# Designing a minibinder against ribonuclease VapC

The target was ribonuclease VapC from Alphaproteobacteria: MIIVDTNVLSELMRSEPSPRVRTRVDRQRSEQLWTTSITAMELYQGVARLGDSERKNRLIAAIYTMLNEDFAQRIASFDLEAALATASVAAERLKIGRPIEIRDTQIAGIAFSRNASIATRNVRHFSGLPIELINPWDFTGG

The starting binder had 64 residues: MLKIPSQYYLEDFWEENKDEDSEDFEEEEEEFEDVKDEVKDAKTFSEAYDLVEDFRDDVRRRRR

A model of the two together, with the target as the first chain:
Amino acid sequence: MIIVDTNVLSELMRSEPSPRVRTRVDRQRSEQLWTTSITAMELYQGVARLGDSERKNRLIAAIYTMLNEDFAQRIASFDLEAALATASVAAERLKIGRPIEIRDTQIAGIAFSRNASIATRNVRHFSGLPIELINPWDFTGG
Amino acid sequence: MLKIPSQYYLEDFWEENKDEDSEDFEEEEEEFEDVKDEVKDAKTFSEAYDLVEDFRDDVRRRRR
């Protein structure tokens, strides 16, 4: 189970996604690729900031369809177990003097509660946690 | 397989770049529909992306 964070999904929706990111995704079984309700919120929030247009409307529709079709049954909720894990992650990071932003803490809490890895460009945001981290931009093909 | 990102880019590119007054419009529209069907059947993200990239590059070459 690999949780794909917001920066990875945003990259894949670009006109020219990184070849390393594409190849890393190609090698992963699709049933192992998950995202989170936190990432869903971030994607919609990011689009809401754009000016109103038909192009914006198409992007909103694409995000909705991706979440409900490509990630059908593979969106991890921020549920009670995730919330308890998030509190533990936040306390640990504060104790070592390295607090992280609430959204990243929530994604880490979800990943920890589900024994999932995190695929992200921002591995430093999650460093020192008992969570496997994958940076698709570092993929070498082998 | 992650299909929706490539389908979105294809449709966004087509809507932003189609030229209904072009001599090539009917050919390009037929190619768009063919690529759309091929993307639905692609087996990997990179296969779908390559189909879309090829279509984009063909349209851009005609418009010089």
């Amino acid at each position: 189970m690999i949780i794909v964070d917001t920066n990875v999904l945003s990259e894949l929706m670009r006109s020219e996604p990184s070849p390393r990111v594409r190849t890393r995704v190609d090698r992963q079984r699709s049933e192992q690729l998950w995202t989170t309700s936190i990432t869903a919120m971030e994607l919609y929030q990011g689009v809401a900031r754009l000016g109103d247009s038909e192009r914006k409307n198409r992007l909103i529709a694409a995000i909705y369809t991706m979440l409900n079709e490509d990630f059908a049954q593979r969106i991890a909720s921020f549920d009670l177990e995730a919330a308890l894990a998030t509190a533990s992650v936040a306390a640990e990071r504060l104790k070592i003097g390295r607090p992280i932003e609430i959204r990243d803490t929530q994604i880490a809490g979800i990943a920890f509660s589900r024994n999932a890895s995190i695929a992200t460009r921002n591995v430093r945001h999650f460093s020192g946690l008992p969570i496997e981290l994958i940076n698709p931009w570092d993929f070498t093909g082998g | 397989m992650l299909k929706i990102p490539s389908q979105y880019y294809l449709e966004d590119f087509w809507e932003e770049n189609k030229d209904e007054d072009s001599e090539d419009f009917e050919e390009e529209e037929e190619e768009f529909e063919d690529v759309k069907d091929e993307v639905k059947d692609a087996k990997t993200f990179s296969e779908a992306y390559d189909l879309v990239e090829d279509f984009r590059d063909d349209v851009r070459r005609r418009r010089r």

Every structure and outcome here was predicted by computer, and none was measured in a laboratory.

## Helix 1 and the amino terminus

The first candidate carried Y8K, replacing a helix 1 tyrosine that lay against the target's Met13, Arg58, Leu59 and Ala62. It would seem that Y8K left predicted affinity far lower, and no reliable binding pose emerged. Lysine probably covered this largely nonpolar patch poorly, while bringing a positive charge close to the target's Arg58.

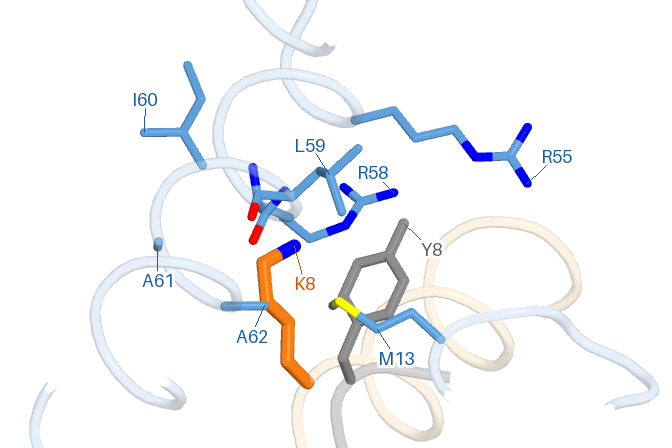
Y8K is overlaid on the earlier pose near target Met13, Arg58, Leu59 and Ala62, with the old side chain gray, the new one orange and target residues blue. In every panel, a dashed line is a polar contact in that particular model; the text counts only contacts that most of the models share.

Consider M1Q, at a terminal residue whose backbone hydrogen-bonded to the target's Ser30. It improved predicted binding and entered the working design. Gln1 kept the same bond, while the binder's Asp12 and Tyr49 stopped packing against target Arg55 and Glu16, respectively. These contacts did not explain the gain.

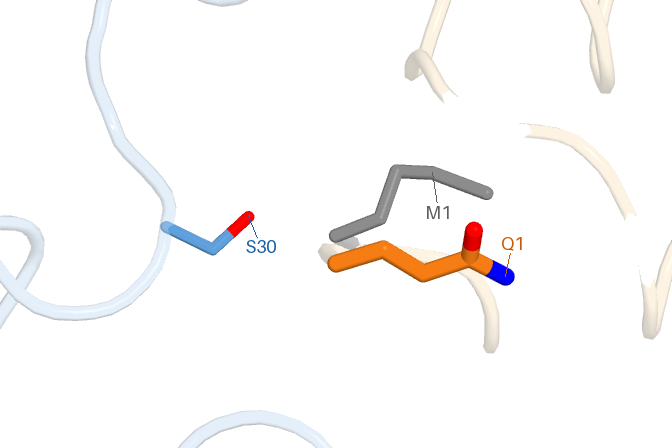
M1Q is shown beside target Ser30.

## Side chains along helices 1 and 3

D12F+Y49F altered both helices. Asp12 had formed salt bridges with target Arg55 and Arg58, while Tyr49 had rested against target Ser15, Pro17 and Arg22 and hydrogen-bonded to the Ser15 backbone. With the pair in place, the binder was predicted to fall far short of the working design, and it could not be placed with confidence. Losing either the acid or the hydroxyl could have been responsible, but neither substitution was tried alone.

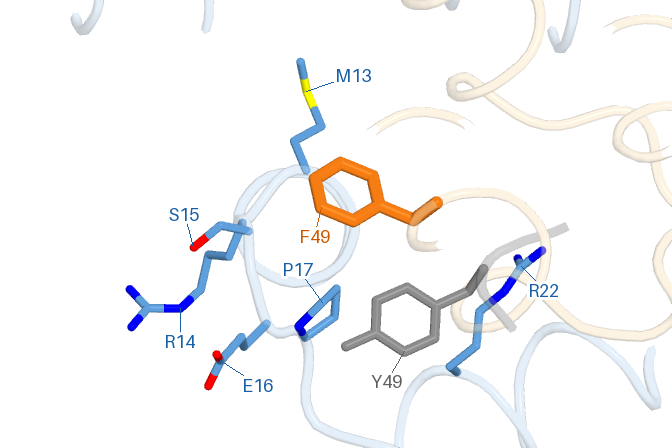
Y49F is shown among target Ser15, Glu16, Pro17 and Arg22.

Y9N replaced a helix 1 tyrosine that touched the target's Ser15. It appeared to leave computed affinity far lower, with no dependable pose. That single contact hardly accounted for so large a loss. Asparagine is polar and a poor helix former, so it may have removed useful nonpolar surface or unsettled the helix.

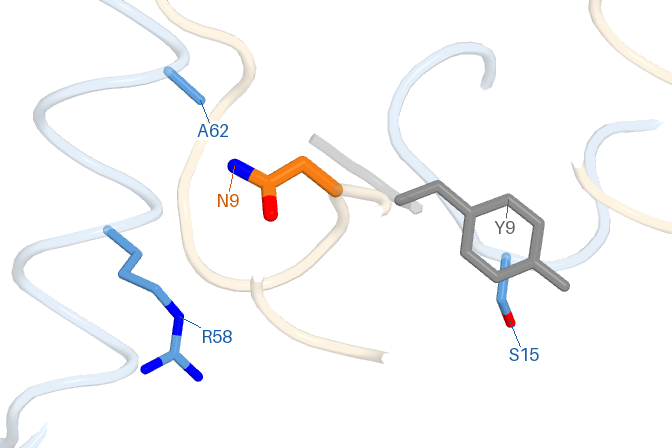
Y9N is overlaid on the earlier pose with target Ser15, Arg58 and Ala62.

Consider next E15D+D50E, which shortened a binder acid lying against target Arg58 and lengthened one paired with target Arg22. Together they worsened predicted binding. Asp15 gained a salt bridge to Arg58 and Glu50 kept the one to Arg22, but the binder's Tyr8 lost contact with target Met13. That lost packing may have outweighed the new charge pair, though neither substitution could be singled out.

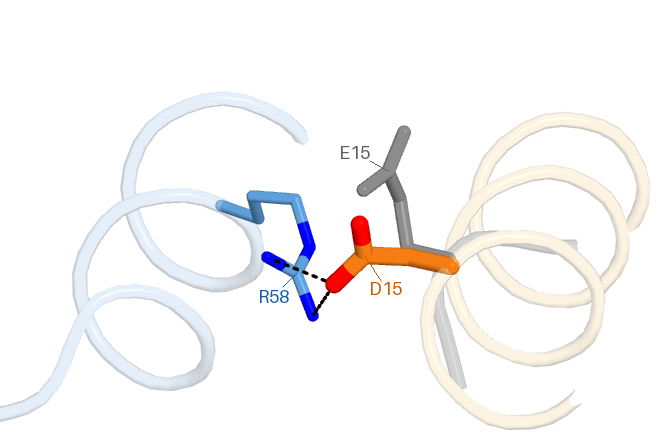
E15D is shown next to target Arg58.

I4K changed a helix 1 residue that nestled against target Ala62, Thr65, Met66 and Asp70, with a backbone hydrogen bond to Asp70. With I4K in place, the modelled binder underperformed the working design by a wide margin. Lys4 kept the backbone bond and formed a salt bridge to target Glu69, but no longer touched Ala62. The charge pair was probably poor compensation for putting lysine on a partly nonpolar surface.

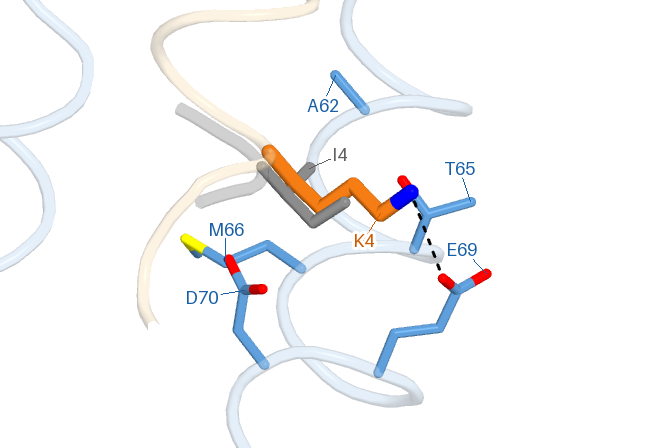
I4K is shown with target Ala62, Thr65, Met66, Glu69 and Asp70.

Y9V returned to the binder tyrosine beside target Ser15. It would seem that this substitution left predicted affinity higher, and it joined M1Q in the working design. Val9 still touched Ser15, and the binder's Pro5 and Tyr49 gained contacts with target Leu12 and Glu16, respectively. Binder Arg56 exchanged its salt bridge with Glu16 for a hydrogen bond to the Ser15 backbone. Given the asparagine result, position 9 seemed to need some nonpolar character but no ring, and the smaller valine may have let its neighbours settle closer.

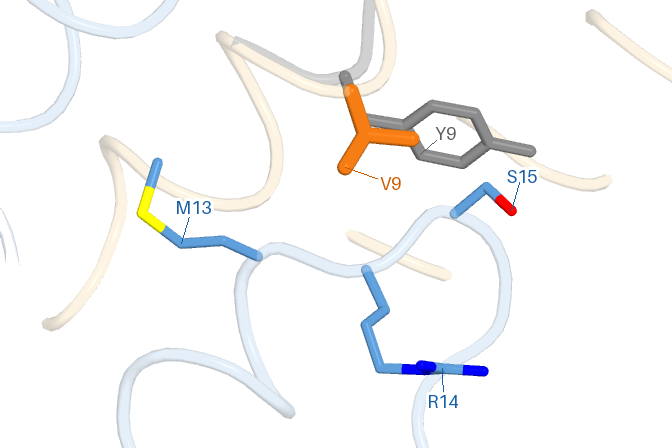
Y9V is shown near target Met13, Arg14 and Ser15.

## The aromatic contacts and their surroundings

Consider F45W, at the start of helix 3, where phenylalanine met target Leu12, Pro17 and Arg22 and its backbone hydrogen-bonded to Asp26. This candidate worsened predicted binding. Trp45 kept those contacts and reached target Val25, but the binder's Thr44 and Tyr49 lost their packing against target Asp26 and Glu16, respectively. The larger ring may have nudged the helix out of position.

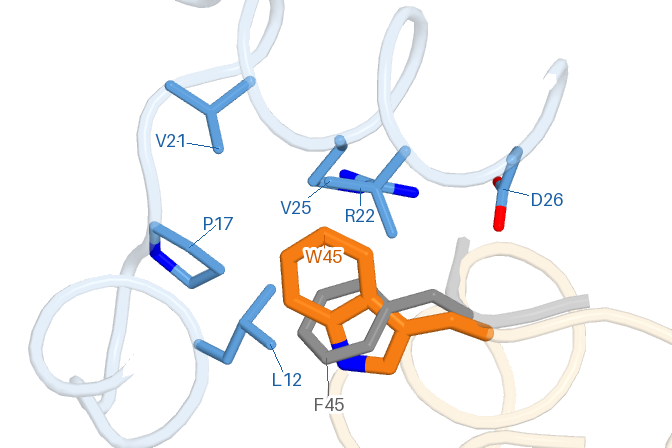
F45W is shown among target Leu12, Pro17, Arg22, Val25 and Asp26.

L2V shortened a binder loop residue that by then lay against target Leu33, Asp70 and Phe71. With L2V in place, the binder roughly matched the working design in the predictions, so leucine stayed. Val2 only grazed those residues and target Leu12, suggesting that close packing here contributed little.

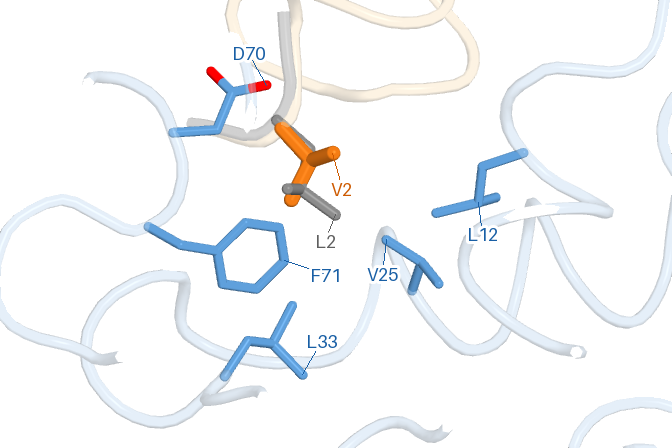
L2V is shown with target Leu12, Leu33, Asp70 and Phe71.

Y8V removed the binder ring that covered target Met13, Leu59 and Ala62. It appeared to leave computed affinity lower. Val8 reached only Met13, and the binder's Glu16 lost its contacts with target Arg55 and Arg58. Taken with Y8K, this suggested that the patch needed a broad, largely nonpolar side chain to span it.

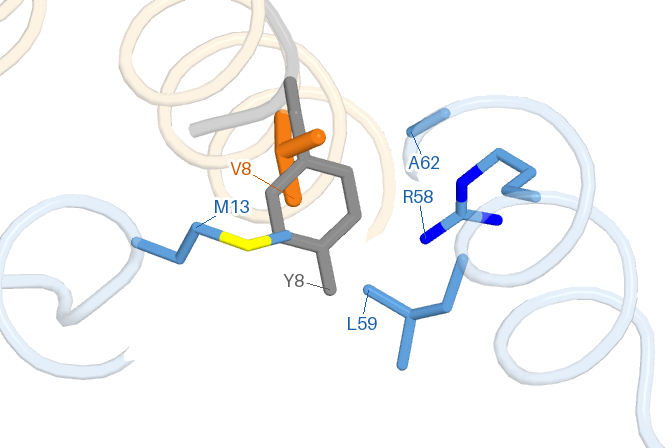
Y8V is shown facing target Met13, Arg58, Leu59 and Ala62.

Consider R56Q, at the helix 3 arginine that hydrogen-bonded to the backbone of target Ser15. It weakened predicted binding. Gln56 scarcely reached Ser15, and although new contacts appeared elsewhere, the binder's Thr44, Phe45 and Tyr49 each lost some packing. Arginine's reach probably helped hold helix 3 against this target loop.

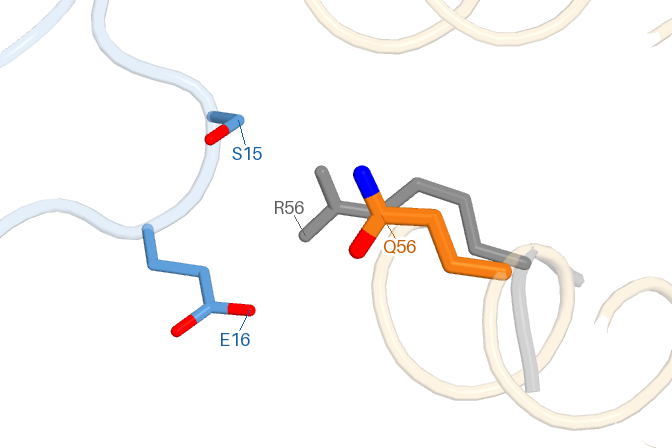
R56Q is shown beside target Ser15 and Glu16.

F45Y added a hydroxyl to the binder ring lying against target Leu12, Pro17 and Arg22. With it in place, predicted binding was about level with the working design, which kept phenylalanine. Tyr45 preserved those contacts and hydrogen-bonded to the Leu12 backbone. The new bond may only have repaid the cost of taking the hydroxyl out of water.

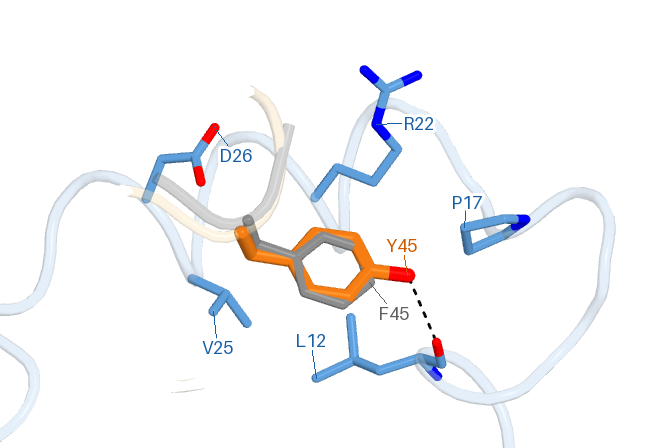
F45Y is shown with target Leu12, Pro17, Arg22 and Asp26.

E11T changed a helix 1 glutamate that had no consistent contact with the target. It would seem that E11T left predicted affinity about where it was, and it was not carried forward. Thr11 merely brushed target Arg58, consistent with a position at the edge of the interface.

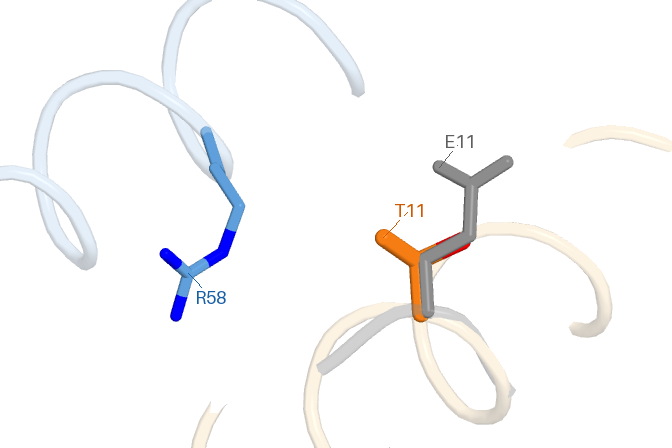
E11T is shown near target Arg58.

## The first turns of helices 1 and 3

Consider F45P, which took away the binder's aromatic contact with target Leu12, Pro17 and Arg22. It left predicted binding about the same, and Phe45 again stayed. Pro45 touched only target Asp26 and, lacking an amide hydrogen, lost the backbone bond to it. Meanwhile, the binder's Leu2 and Val9 gained contacts with target Val25 and Met13, respectively. Those gains, and proline's good fit at the start of a helix, may have offset the missing ring.

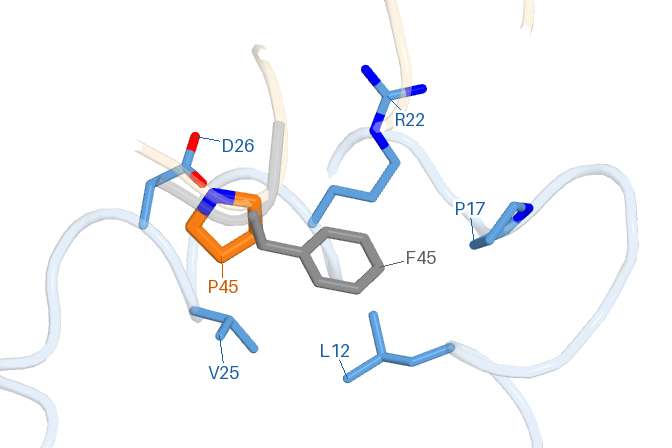
F45P is shown among target Leu12, Pro17, Arg22 and Asp26.

I4A+S46N trimmed the binder isoleucine touching target Ala62, Thr65, Met66 and Asp70, and replaced a serine whose side chain and backbone both hydrogen-bonded to target Asp26. With the pair in place, the binder was predicted to outperform the working design, and both substitutions were kept. Ala4 retained its packing against Met66 and Thr65 and its backbone bond to Asp70. Asn46 kept the bonds to Asp26 and added others to target Arg22 and Thr23. Elsewhere, binder Tyr8 regained contact with target Arg58, while binder Asp50 lost its salt bridge to Arg22. The wider hydrogen-bond network was a plausible cause, but its effect could not be separated from that of alanine.

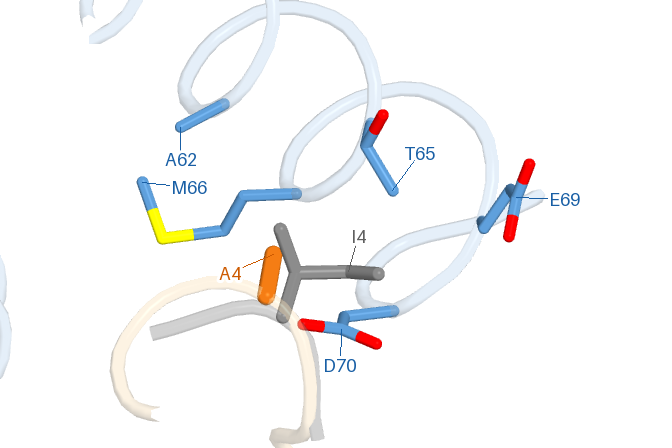
I4A is shown with target Ala62, Thr65, Met66 and Asp70.

N46I replaced that binder asparagine, bonded to target Arg22, Thr23 and Asp26, with a branched hydrocarbon. It appeared to leave predicted affinity far lower, and no trustworthy pose remained. Unlike serine and asparagine, isoleucine cannot form side-chain hydrogen bonds, so it probably covered these polar groups without satisfying them.

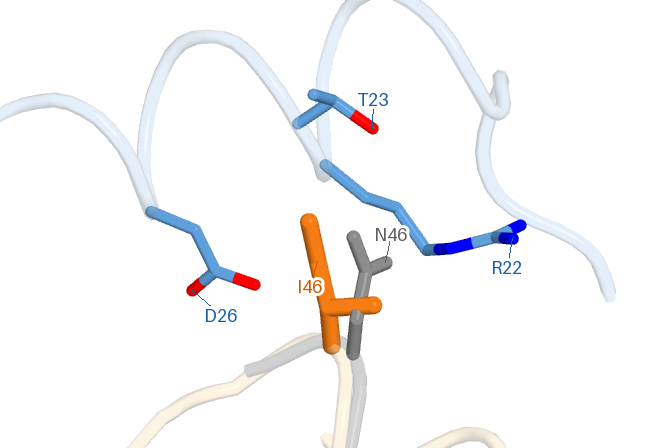
N46I is overlaid on the earlier pose beside target Arg22, Thr23 and Asp26.

## The interface as a whole

The best design carried M1Q+I4A+Y9V+S46N. Its interface was modelled with confidence, and it was predicted to bind far better than the starting design.

Its sequence was: QLKAPSQYVLEDFWEENKDEDSEDFEEEEEEFEDVKDEVKDAKTFNEAYDLVEDFRDDVRRRRR

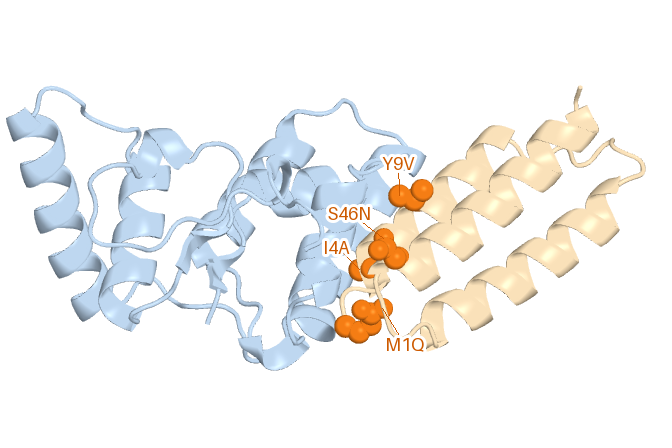
The final complex is shown with the target pale blue, the binder pale orange and side chains that differ from the start as orange spheres.

On binder helix 1, the predictions favored a broad aromatic side chain at position 8, spanning target Met13, Arg58, Leu59 and Ala62, and a compact nonpolar one at position 9. Position 4 suited isoleucine or, alongside Asn46, alanine. Nearby, the binder's backbone bonded to target Asp70 and its Pro5 lay against target Leu12, Met13 and Met66. The binder's Asp12, Glu15 and Glu16 faced the basic patch formed by target Arg55 and Arg58. Glutamine was preferred to methionine at position 1, for no evident reason.

On helix 3, they favored a hydrogen-bonding side chain at position 46, facing target Arg22, Thr23 and Asp26, and a long donor, arginine, at position 56 to reach the backbone of target Ser15. The binder's Tyr49 stayed against target Pro17 and Arg22, although its contribution was never isolated.

Binder positions 2, 11 and 45 tolerated change, apart from tryptophan at 45. The predictions disfavored lysine at 4 or 8, valine at 8, asparagine at 9, isoleucine at 46 and glutamine at 56, as well as the pairs D12F+Y49F and E15D+D50E. They generally did not reward a new salt bridge that came at the expense of existing packing.